The surface that the binder covers has two parts: an exposed strand near the start of the target chain, and a helix near its end. The strand offers a backbone to pair with and a row of side chains, while the helix mixes small and oily residues with acidic ones. The target is an SRPBCC family protein from a bacterium, and the binder is a minibinder of 94 residues.

Target sequence: MTEFVMKAPFEVSADELWGTVGNWHRVDAFLPMITSCETTGGEPGANRHIRIEGGHWVKEELMRYEPEIRSYTYAILESSFPFRDYVATMKILEDPEGGCEFEWSCRFRPDGASEDEVIGIMEHFYSTGMAELGKLHSGTEATSGDAAQ

Starting binder sequence: PRRSVVESGGIRLELDEDDILTVTDPDGNTYRVNVRELSPELQRQWPPIGDPDAPERREPRVSPDGDRVHVLVRIHHPDGRIEVVFLSAPYVPR

Modelled complex:
Amino acid sequence: MTEFVMKAPFEVSADELWGTVGNWHRVDAFLPMITSCETTGGEPGANRHIRIEGGHWVKEELMRYEPEIRSYTYAILESSFPFRDYVATMKILEDPEGGCEFEWSCRFRPDGASEDEVIGIMEHFYSTGMAELGKLHSGTEATSGDAAQ
Amino acid sequence: PRRSVVESGGIRLELDEDDILTVTDPDGNTYRVNVRELSPELQRQWPPIGDPDAPERREPRVSPDGDRVHVLVRIHHPDGRIEVVFLSAPYVPR
């Protein structure tokens, strides 16, 4: 079982970032490689059907939805990718100094590819998401960074 | 002189007025690169990040819009967990 987490800081509030990340129905809002994203509902047990550029696809199930702690957990039931037993959590943590941190974690078993190859797949999708969230919610980090010296 | 600094997860990212990026890990090891010297083809792609045997450093990428530098730092925990810290700093090409 491989355990993987990506963390990224953001200057916007946790509630603002959660407004994008916490929308189970629209994970495509920050994953531009997704060509279709459809759900059967918004409660645990609901499915999410994702199509991706290049003919890849993912079918997911919502396992837990905990907006009070800005978190949801989902599993991949099946996909075109070379892994199995995938469960992931998206979570937004408040930063006491201002801003927030997006923690996107998963566990999985490689299946038909090496561990390093599957970690590379996760890095690709997760980092693309982090970059797009920065673009959608950006502007304030540049001002803060310029003043730091 | 313009300078940007971003910190998270014990990782420090600095971009100075000469477009020199410095990434410092929690142990104080540094990686330095001139952002103007990064390959445009590599910067437009999201390839797998560098050698996993060097987890404290990643090859930086200029964002598709050209206004940021992104860095991934992979940390291999002793218990086998893989952690990646994503940092982003504003970049104004000169």
């Amino acid at each position: 079982m491989t355990e993987f987490v990506m963390k990224a800081p953001f200057e916007v509030s946790a509630d603002e970032l959660w407004g994008t990340v916490g929308n189970w129905h629209r994970v495509d809002a920050f994953l531009p490689m997704i060509t279709s994203c459809e759900t059967t509902g918004g409660e645990p047990g609901a499915n999410r059907h994702i199509r991706i550029e290049g003919g890849h696809w993912v079918k997911e199930e919502l396992m837990r939805y905990e907006p009070e702690i800005r978190s949801y957990t989902y599993a991949i039931l099946e996909s075109s990718f070379p892994f199995r037993d995938y469960v992931a959590t998206m979570k937004i943590l408040e930063d006491p100094e201002g801003g927030c941190e997006f923690e996107w974690s998963c566990r999985f078993r490689p299946d038909g590819a090496s561990e390093d190859e599957v970690i590379g797949i996760m890095e690709h999708f997760y980092s693309t998401g982090m970059a797009e969230l920065g673009k959608l919610h950006s502007g304030t980090e540049a001002t803060s960074g310029d003043a730091a010296q | 002189p313009r300078r940007s600094v971003v910190e998270s997860g014990g990782i420090r990212l600095e971009l100075d007025e000469d477009d020199i990026l410095t990434v410092t890990d929690p142990d104080g090891n540094t990686y330095r690169v001139n952002v103007r010297e990064l390959s445009p083809e590599l910067q437009r792609q999201w390839p797998p990040i560098g050698d996993p045997d060097a987890p404290e450093r990643r090859e930086p990428r200029v964002s598709p819009d050209g206004d940021r530098v992104h860095v991934l730092v992979r940390i291999h925990h002793p218990d086998g967990r893989i952690e990646v810290v994503f940092l982003s700093a504003p970049y104004v090409p000169r």

How does the starting binder sit on this surface? Its last strand, from Arg81 to Leu87, runs along target residues Glu3 to Pro9. The backbones of binder Ile82, Val84 and Phe86 hydrogen-bond with that strand. Phe86 also reaches the target helix, touching Ser127, Met130 and Ala131. Around this core, binder Arg58 and Arg74 form salt bridges with the target's Glu123, binder Asp65 pairs with Lys135, and binder Glu83 pairs with Lys7.

How is each change judged? Structures and outcomes alike are computed: every verdict on binding rests on a predicted score for the interface, and nothing here is measured. Each trial is compared with the parent, the best-ranked design up to that point.

## Trial 1: Arg81Ser and Val84Thr

What happens when two neighbors on the binder's last strand become small and polar, through Arg81Ser and Val84Thr? The pair is predicted to be deleterious, and the parent stays. In the parent, Arg81 rests against the target's Glu3, and Val84 touches Phe4, Met6 and Glu123. Ser81 has no steady contact. Thr84 keeps its backbone hydrogen bonds with Val5 and Lys7 and its contacts with Phe4 and Met6, but loses Glu123, and the pose shifts. Shorter reach at 81 may contribute, though the two mutations cannot be separated.

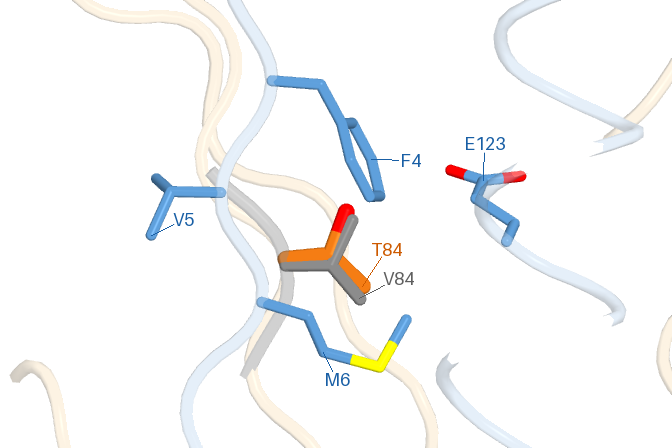
Close-up of Val84Thr with the target's Phe4, Val5, Met6 and Glu123; the old side chain is gray, the new one orange and the target's residues blue. The close-ups each come from a single predicted structure, whose polar contacts are dashed; the discussion ignores those that don't recur across predictions.

## Trial 2: Asp53Arg and His70Asn

Can a loop residue switch charge while a residue facing the helix shrinks? Asp53Arg and His70Asn together are predicted to be neutral, so the parent is unchanged. Residue 53 has no steady contact with the target either before or after. His70 packs on the target's Ala131, and Asn70 keeps only a trace of that contact as the pose shifts. The contact at 70 is probably a minor one, since weakening it brings no clear penalty here.

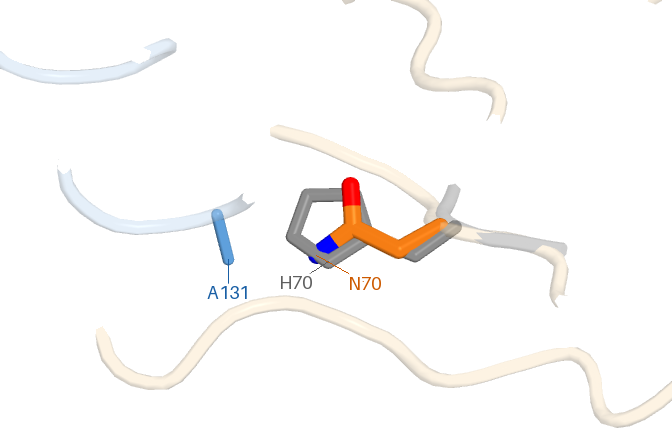
Close-up of His70Asn with the target's Ala131.

## Trial 3: Ser4Val and Phe86Ile

Does the binder need an aromatic ring at position 86, or will a branched aliphatic side chain do? With Ser4Val and Phe86Ile, the design ranks worse than the parent and is set aside. Residue 4 touches nothing on the target in either version. Ile86 keeps the backbone hydrogen bond with Lys7 and still meets Met6, Ala8, Ser127 and Met130, but it no longer reaches Ala131. Elsewhere, binder Ser8 loses Pro9, Leu72 loses Met6, and Arg61 replaces Arg58 as a partner for Glu123. A likely reason is that isoleucine is smaller than phenylalanine and fills less of the space between strand and helix.

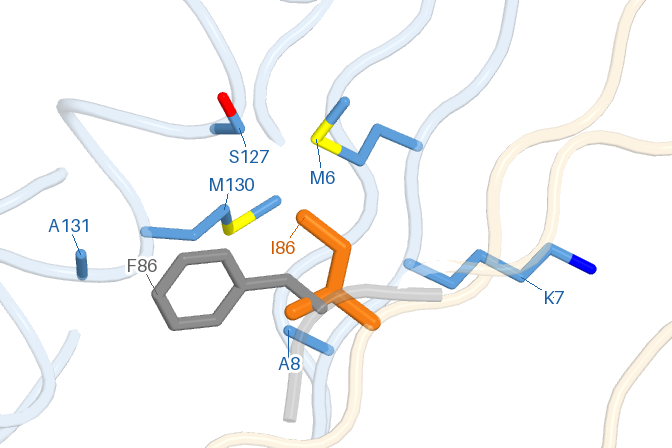
Close-up of Phe86Ile with the target's Met6, Lys7, Ala8, Ser127, Met130 and Ala131.

## Trial 4: Glu83Tyr and Leu87Met

What if the acid facing a target lysine becomes a large aromatic, while a leucine near the strand's end becomes methionine? Glu83Tyr and Leu87Met are predicted to be strongly deleterious, and the parent remains in place. In the parent, Glu83 lies against the target's Val5 and Lys7 and forms a salt bridge with Lys7, while Leu87 packs on Pro9. The model settles on no reliable placement for the variant, so its new contacts cannot be read. Tyrosine has no negative charge to offer Lys7, which may be part of the problem.

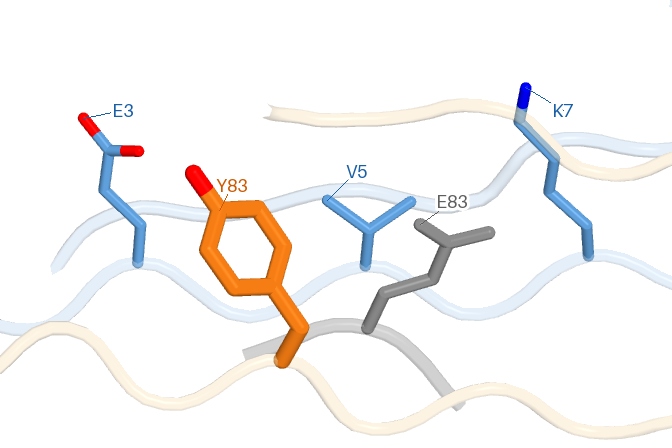
Close-up of Glu83Tyr with the target's Glu3, Val5 and Lys7.

## Trial 5: Arg74Thr and Phe86Ile

How does isoleucine at 86 fare when a nearby arginine also goes? Arg74Thr with Phe86Ile ranks far worse than the parent, which is kept. Thr74 makes no steady contact, so the salt bridge between binder Arg74 and target Glu123 is gone. Ile86 now touches Phe4, Met6 and Glu123 and hydrogen-bonds through its backbone with Val5 and Lys7, the very contacts that Val84 makes in the parent. The binder has moved along the target, and Arg58, His70 and Leu72 lose contacts too. The inference is that a charge and a bulky ring together help to hold the parent's placement; this pair does not show which matters more.

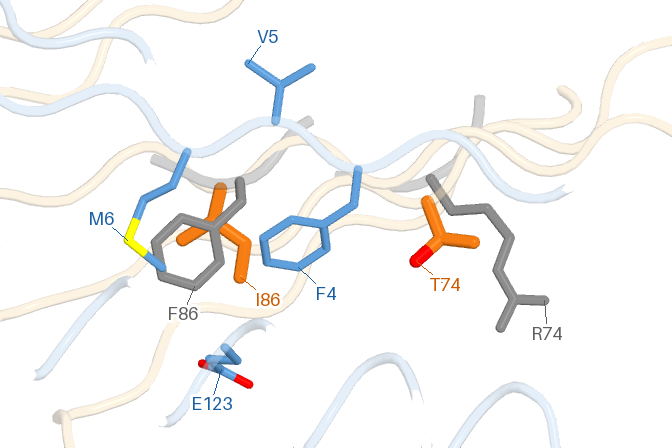
Close-up of Arg74Thr and Phe86Ile with the target's Phe4, Val5, Met6 and Glu123, the old binder laid onto the new pose.

## Trial 6: Glu83Arg and Val85Arg

Could the binder's last strand carry two added positive charges? Glu83Arg and Val85Arg are predicted to be strongly deleterious, and neither is carried forward. Glu83 is the parent's salt-bridge partner for the target's Lys7, and Val85 has only a faint contact with that same lysine. No trustworthy pose emerges for the variant. Arginine would set like charge near Lys7 where there was attraction, a plausible reason for the drop.

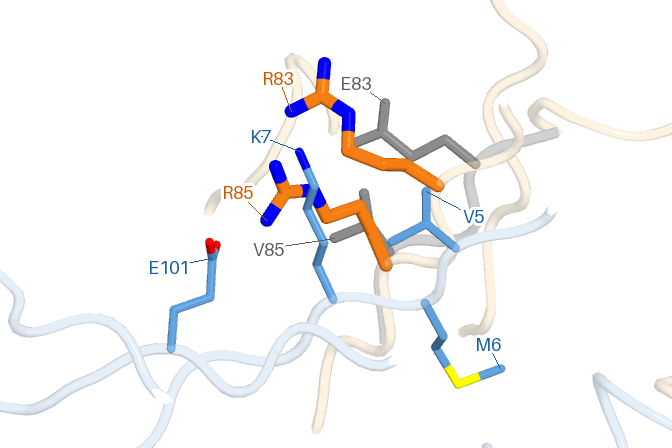
Close-up of Glu83Arg and Val85Arg with the target's Val5, Met6, Lys7 and Glu101, the variant laid onto the parent's pose.

## Trial 7: Val84Asp and Ser88Arg

Will the middle of the pairing strand accept an acid? Val84Asp, tried with Ser88Arg, ranks far worse, and the parent holds. Val84 sits against the target's Phe4, Met6 and Glu123, while Ser88 has no steady contact. The variant's pose is too uncertain to say what Asp84 or Arg88 would touch. Aspartate would bring a negative charge close to oily side chains and to another acid, Glu123, which probably counts against it.

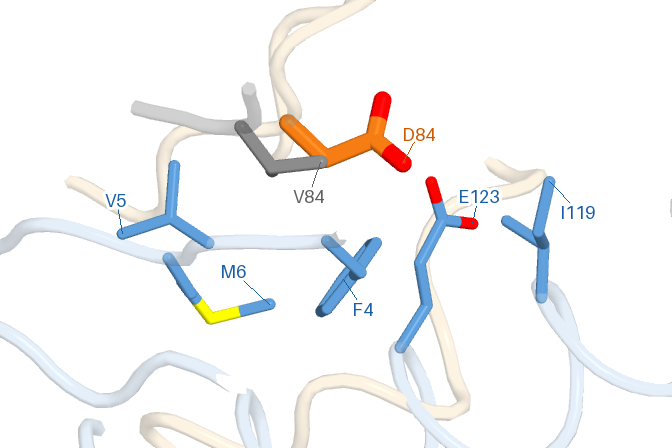
Close-up of Val84Asp with the target's Phe4, Val5, Met6, Ile119 and Glu123, the variant laid onto the parent's pose.

## Trial 8: Ile82Arg and Phe86Leu

Can new salt bridges at one end of the strand accompany a smaller side chain at 86? Ile82Arg and Phe86Leu together are predicted to be deleterious, so the parent stands. Arg82 keeps its backbone hydrogen bonds with Glu3 and Val5, gains salt bridges with the target's Glu115 and Asp116, and packs on Ile119, though it gives up Phe4. Leu86 keeps only its backbone hydrogen bond with Lys7, and binder Leu72 loses both Met6 and Ser127. The gain in charge pairing seems not to repay the lost packing around 86.

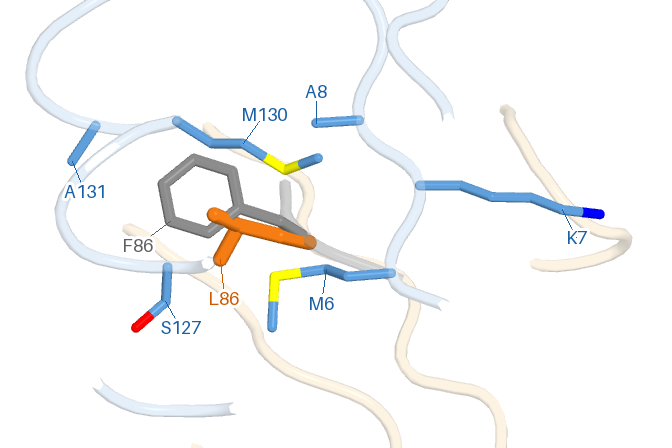
Close-up of Phe86Leu with the target's Met6, Lys7, Ala8, Ser127, Met130 and Ala131.

## Trial 9: Arg74Ala and Leu87Glu

What becomes of the interface when Arg74 is cut back to alanine and Leu87 turns acidic? Arg74Ala and Leu87Glu rank far worse, and the parent is retained. Ala74 cannot form the salt bridge with the target's Glu123, and binder Val84 loses its contact with that residue as well. Glu87 still packs on Pro9, so contact alone does not mark position 87 as the fault. The missing positive charge opposite Glu123 is the more visible change, although the pair leaves the cause open.

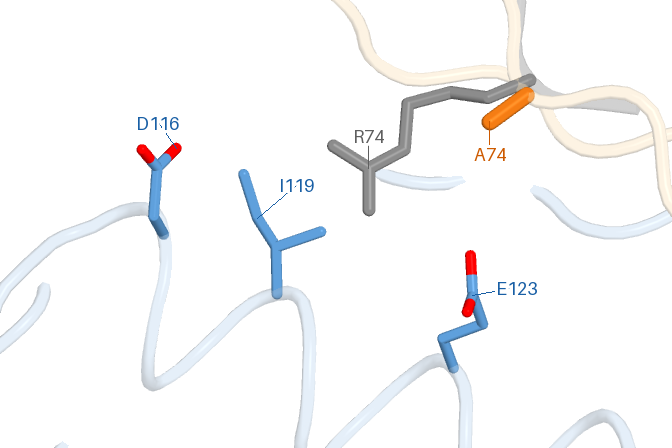
Close-up of Arg74Ala with the target's Asp116, Ile119 and Glu123.

## Trial 10: Ile82Phe and Phe86Leu

Can an aromatic ring at 82 stand in for the one removed at 86? Ile82Phe plus Phe86Leu is predicted to be strongly deleterious, leaving the parent as it was. Ile82 normally packs on the target's Phe4, and Phe86 spans Met6, Ala8, Ser127, Met130 and Ala131. The variant has no dependable pose, so its contacts are unknown. One reading is that bulk is needed at 86 itself and cannot simply be moved along the strand.

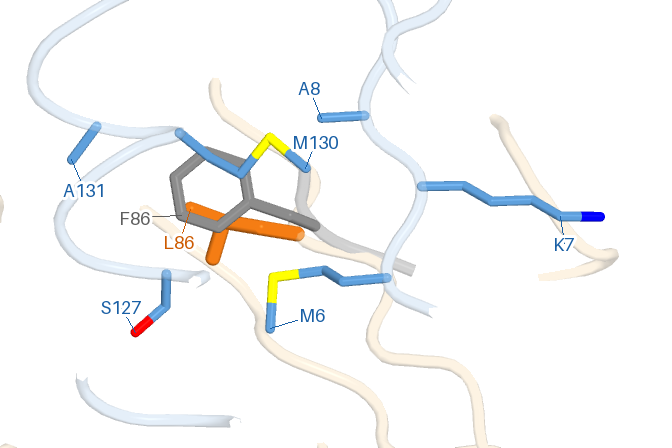
Close-up of Phe86Leu with the target's Met6, Lys7, Ala8, Ser127, Met130 and Ala131, the variant laid onto the parent's pose.

## Trial 11: Ile49Phe and Ile82Lys

Does a loop residue gain from becoming aromatic, and can position 82 take a lysine? Ile49Phe and Ile82Lys together are predicted to be neutral, so nothing is carried forward. Phe49 finds new neighbors in the target's Phe81, Ile121, His124 and Phe125. Lys82 keeps both backbone hydrogen bonds and Phe4, and adds Ile119, while binder Arg81 loses Glu3. The contacts do not explain why these additions bring no predicted gain.

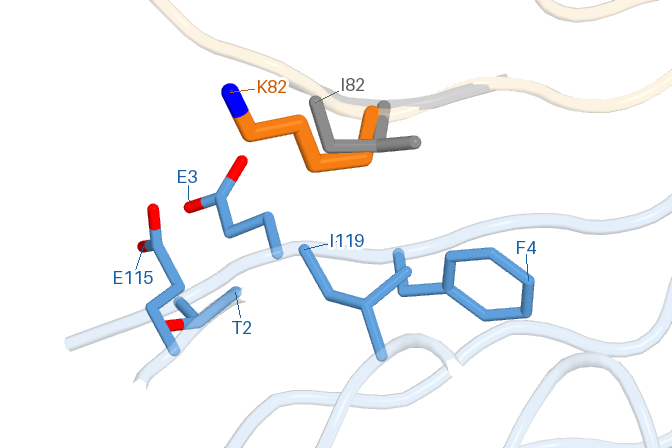
Close-up of Ile82Lys with the target's Thr2, Glu3, Phe4, Glu115 and Ile119.

## Trial 12: Arg74Phe and Leu87Arg

If the charge at 74 is replaced by a large ring, and Leu87 by arginine, does the binder hold? Arg74Phe and Leu87Arg rank far worse than the parent, which remains. The parent's Arg74 pairs with the target's Glu123, and its Leu87 packs on Pro9. What replaces those contacts is unclear, as the predicted pose is unreliable. Phenylalanine has size but no charge to answer Glu123, a likely handicap.

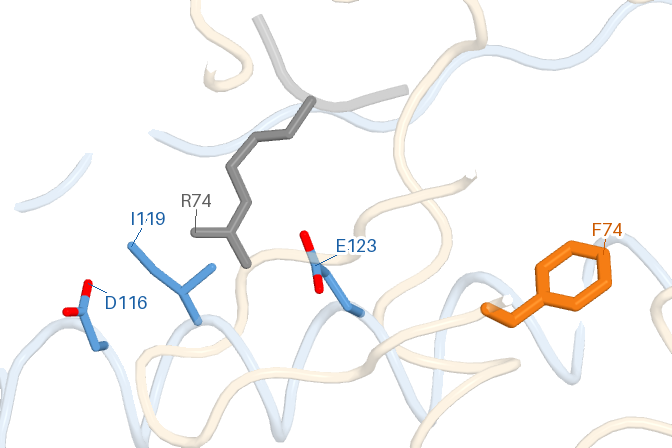
Close-up of Arg74Phe with the target's Asp116, Ile119 and Glu123, the variant laid onto the parent's pose.

## Trial 13: Arg81Pro and Ala89Val

What does a rigid proline do at the start of the binder's last strand, with a slightly larger residue near the chain's end? Arg81Pro and Ala89Val are predicted to be beneficial, and both are carried into a new parent. Pro81 packs on the target's Glu3, as Arg81 did, and also on Val5. Residue 89 has no steady contact before or after, and the pose shifts. The added nonpolar contact with Val5 may help, but Ala89Val is not ruled out as a contributor.

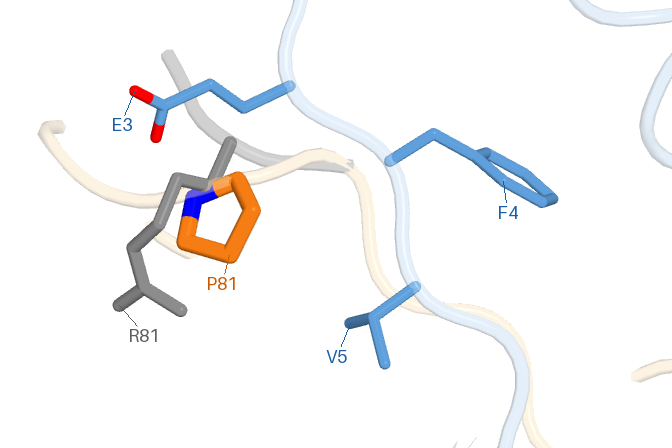
Close-up of Arg81Pro with the target's Glu3, Phe4 and Val5.

## Trial 14: Pro55Arg and Arg58Gln

Can a positive charge be moved from position 58 to position 55? In the new parent, Pro55Arg and Arg58Gln are predicted to be deleterious, and that parent stays. Arg58 packs on the target's Glu123 and forms a salt bridge with it. Gln58 has no steady contact, and neither does Arg55, so the new charge finds no partner. Losing the charge that faced Glu123 is the likeliest reason.

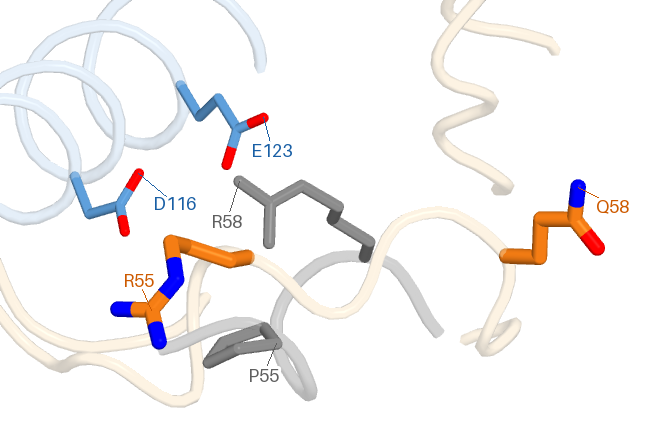
Close-up of Pro55Arg and Arg58Gln with the target's Asp116 and Glu123, the old binder laid onto the new pose.

## Trial 15: Asn29Asp and Asp53Arg

Do charge changes away from the interface matter? Asn29Asp and Asp53Arg together are predicted to be neutral, and the parent does not change. Neither position has a steady contact with the target in either version. With no contact altered at these sites, a flat result is unsurprising.

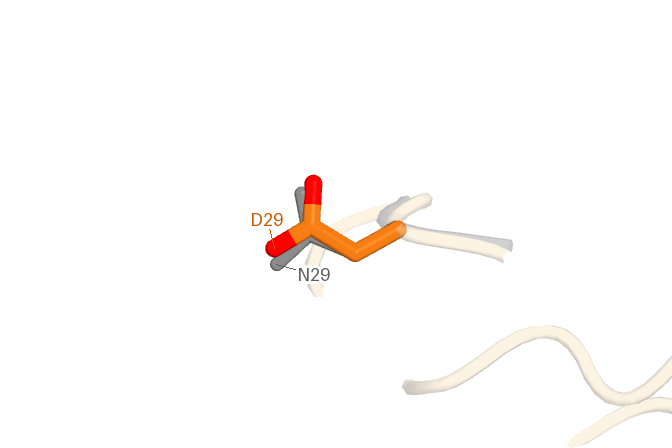
Close-up of Asn29Asp, with no target residue close enough to be drawn.

## Trial 16: Asn29Asp and Pro60Ala

What if Asn29Asp is paired instead with Pro60Ala? This combination is predicted to be strongly beneficial, and both mutations join Arg81Pro and Ala89Val in the parent. Neither residue touches the target before or after. The pose shifts: binder Trp46 trades His124 for Glu123, Ile49 loses Ile121, and Glu83 no longer packs on Lys7. These contacts do not explain so large a gain. Asn29Asp was neutral beside Asp53Arg, which hints at Pro60Ala but does not isolate it.

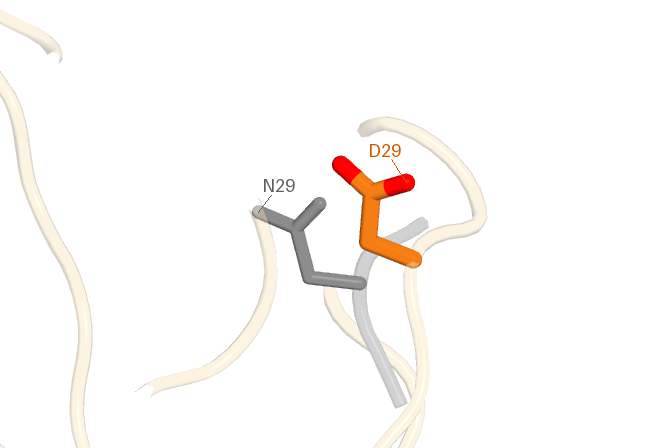
Close-up of Asn29Asp, with no target residue close enough to be drawn.

## Trial 17: Ile20Val and Phe86Leu

Does the improved parent tolerate leucine at 86, alongside a small trim at position 20? Ile20Val and Phe86Leu rank far worse, and the parent is kept. Residue 20 has no steady contact in either form. Leu86 holds its backbone hydrogen bond with Lys7 and its contacts with Ala8 and Ser127, but loses Met6, Met130 and Ala131. Binder Ser8 also loses Pro9 and Trp46 loses Glu123, while Arg61 gains a salt bridge with Glu123. Leucine's smaller, nonaromatic side chain probably covers too little of this patch.

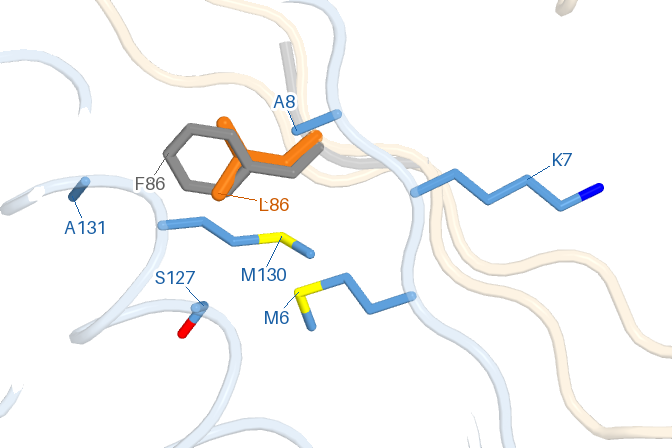
Close-up of Phe86Leu with the target's Met6, Lys7, Ala8, Ser127, Met130 and Ala131.

## What does this target want from a binder?

The best-ranked design is the parent from trial 16, carrying Asn29Asp, Pro60Ala, Arg81Pro and Ala89Val. It ranks far better than the starting binder, and its interface is predicted with confidence.

Final binder sequence: PRRSVVESGGIRLELDEDDILTVTDPDGDTYRVNVRELSPELQRQWPPIGDPDAPERREARVSPDGDRVHVLVRIHHPDGPIEVVFLSVPYVPR

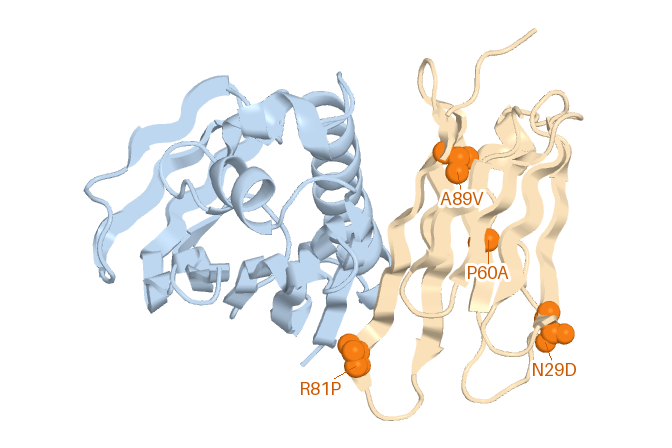
The whole final complex, with the target pale blue, the binder pale orange and the side chains that differ from the start shown as orange spheres.

Which positions carry the interface? The predictions favor a binder strand paired with target residues Glu3 to Val5 and Lys7, with Phe86 bridging strand and helix. A large aromatic suits 86: isoleucine and leucine rank worse every time, though always beside another mutation. At 84, a nonpolar valine is favored over threonine or aspartate. Position 82 is more permissive, since lysine is neutral there in its one trial, while arginine and phenylalanine were tried only alongside the loss of Phe86.

Where does charge belong? An acid at 83 suits the target's Lys7, and an arginine at 74 suits Glu123; each replacement at either position belongs to a pair that ranks far worse. Arg58 also seems useful in trial 14, but its salt bridge is not among the final design's steady contacts, so its role is less settled. At 87, leucine on Pro9 is the safer choice, as methionine, glutamate and arginine all appear in pairs that do badly.

What should be avoided? The predictions speak against shrinking Phe86, placing an acid at 84, reversing the charge at 83 or removing it at 74. Proline at 81 looks favorable, with Ala89Val sharing the credit. The large gain seen with Asn29Asp and Pro60Ala is a reminder that residues away from the target can matter for reasons the contacts do not reveal.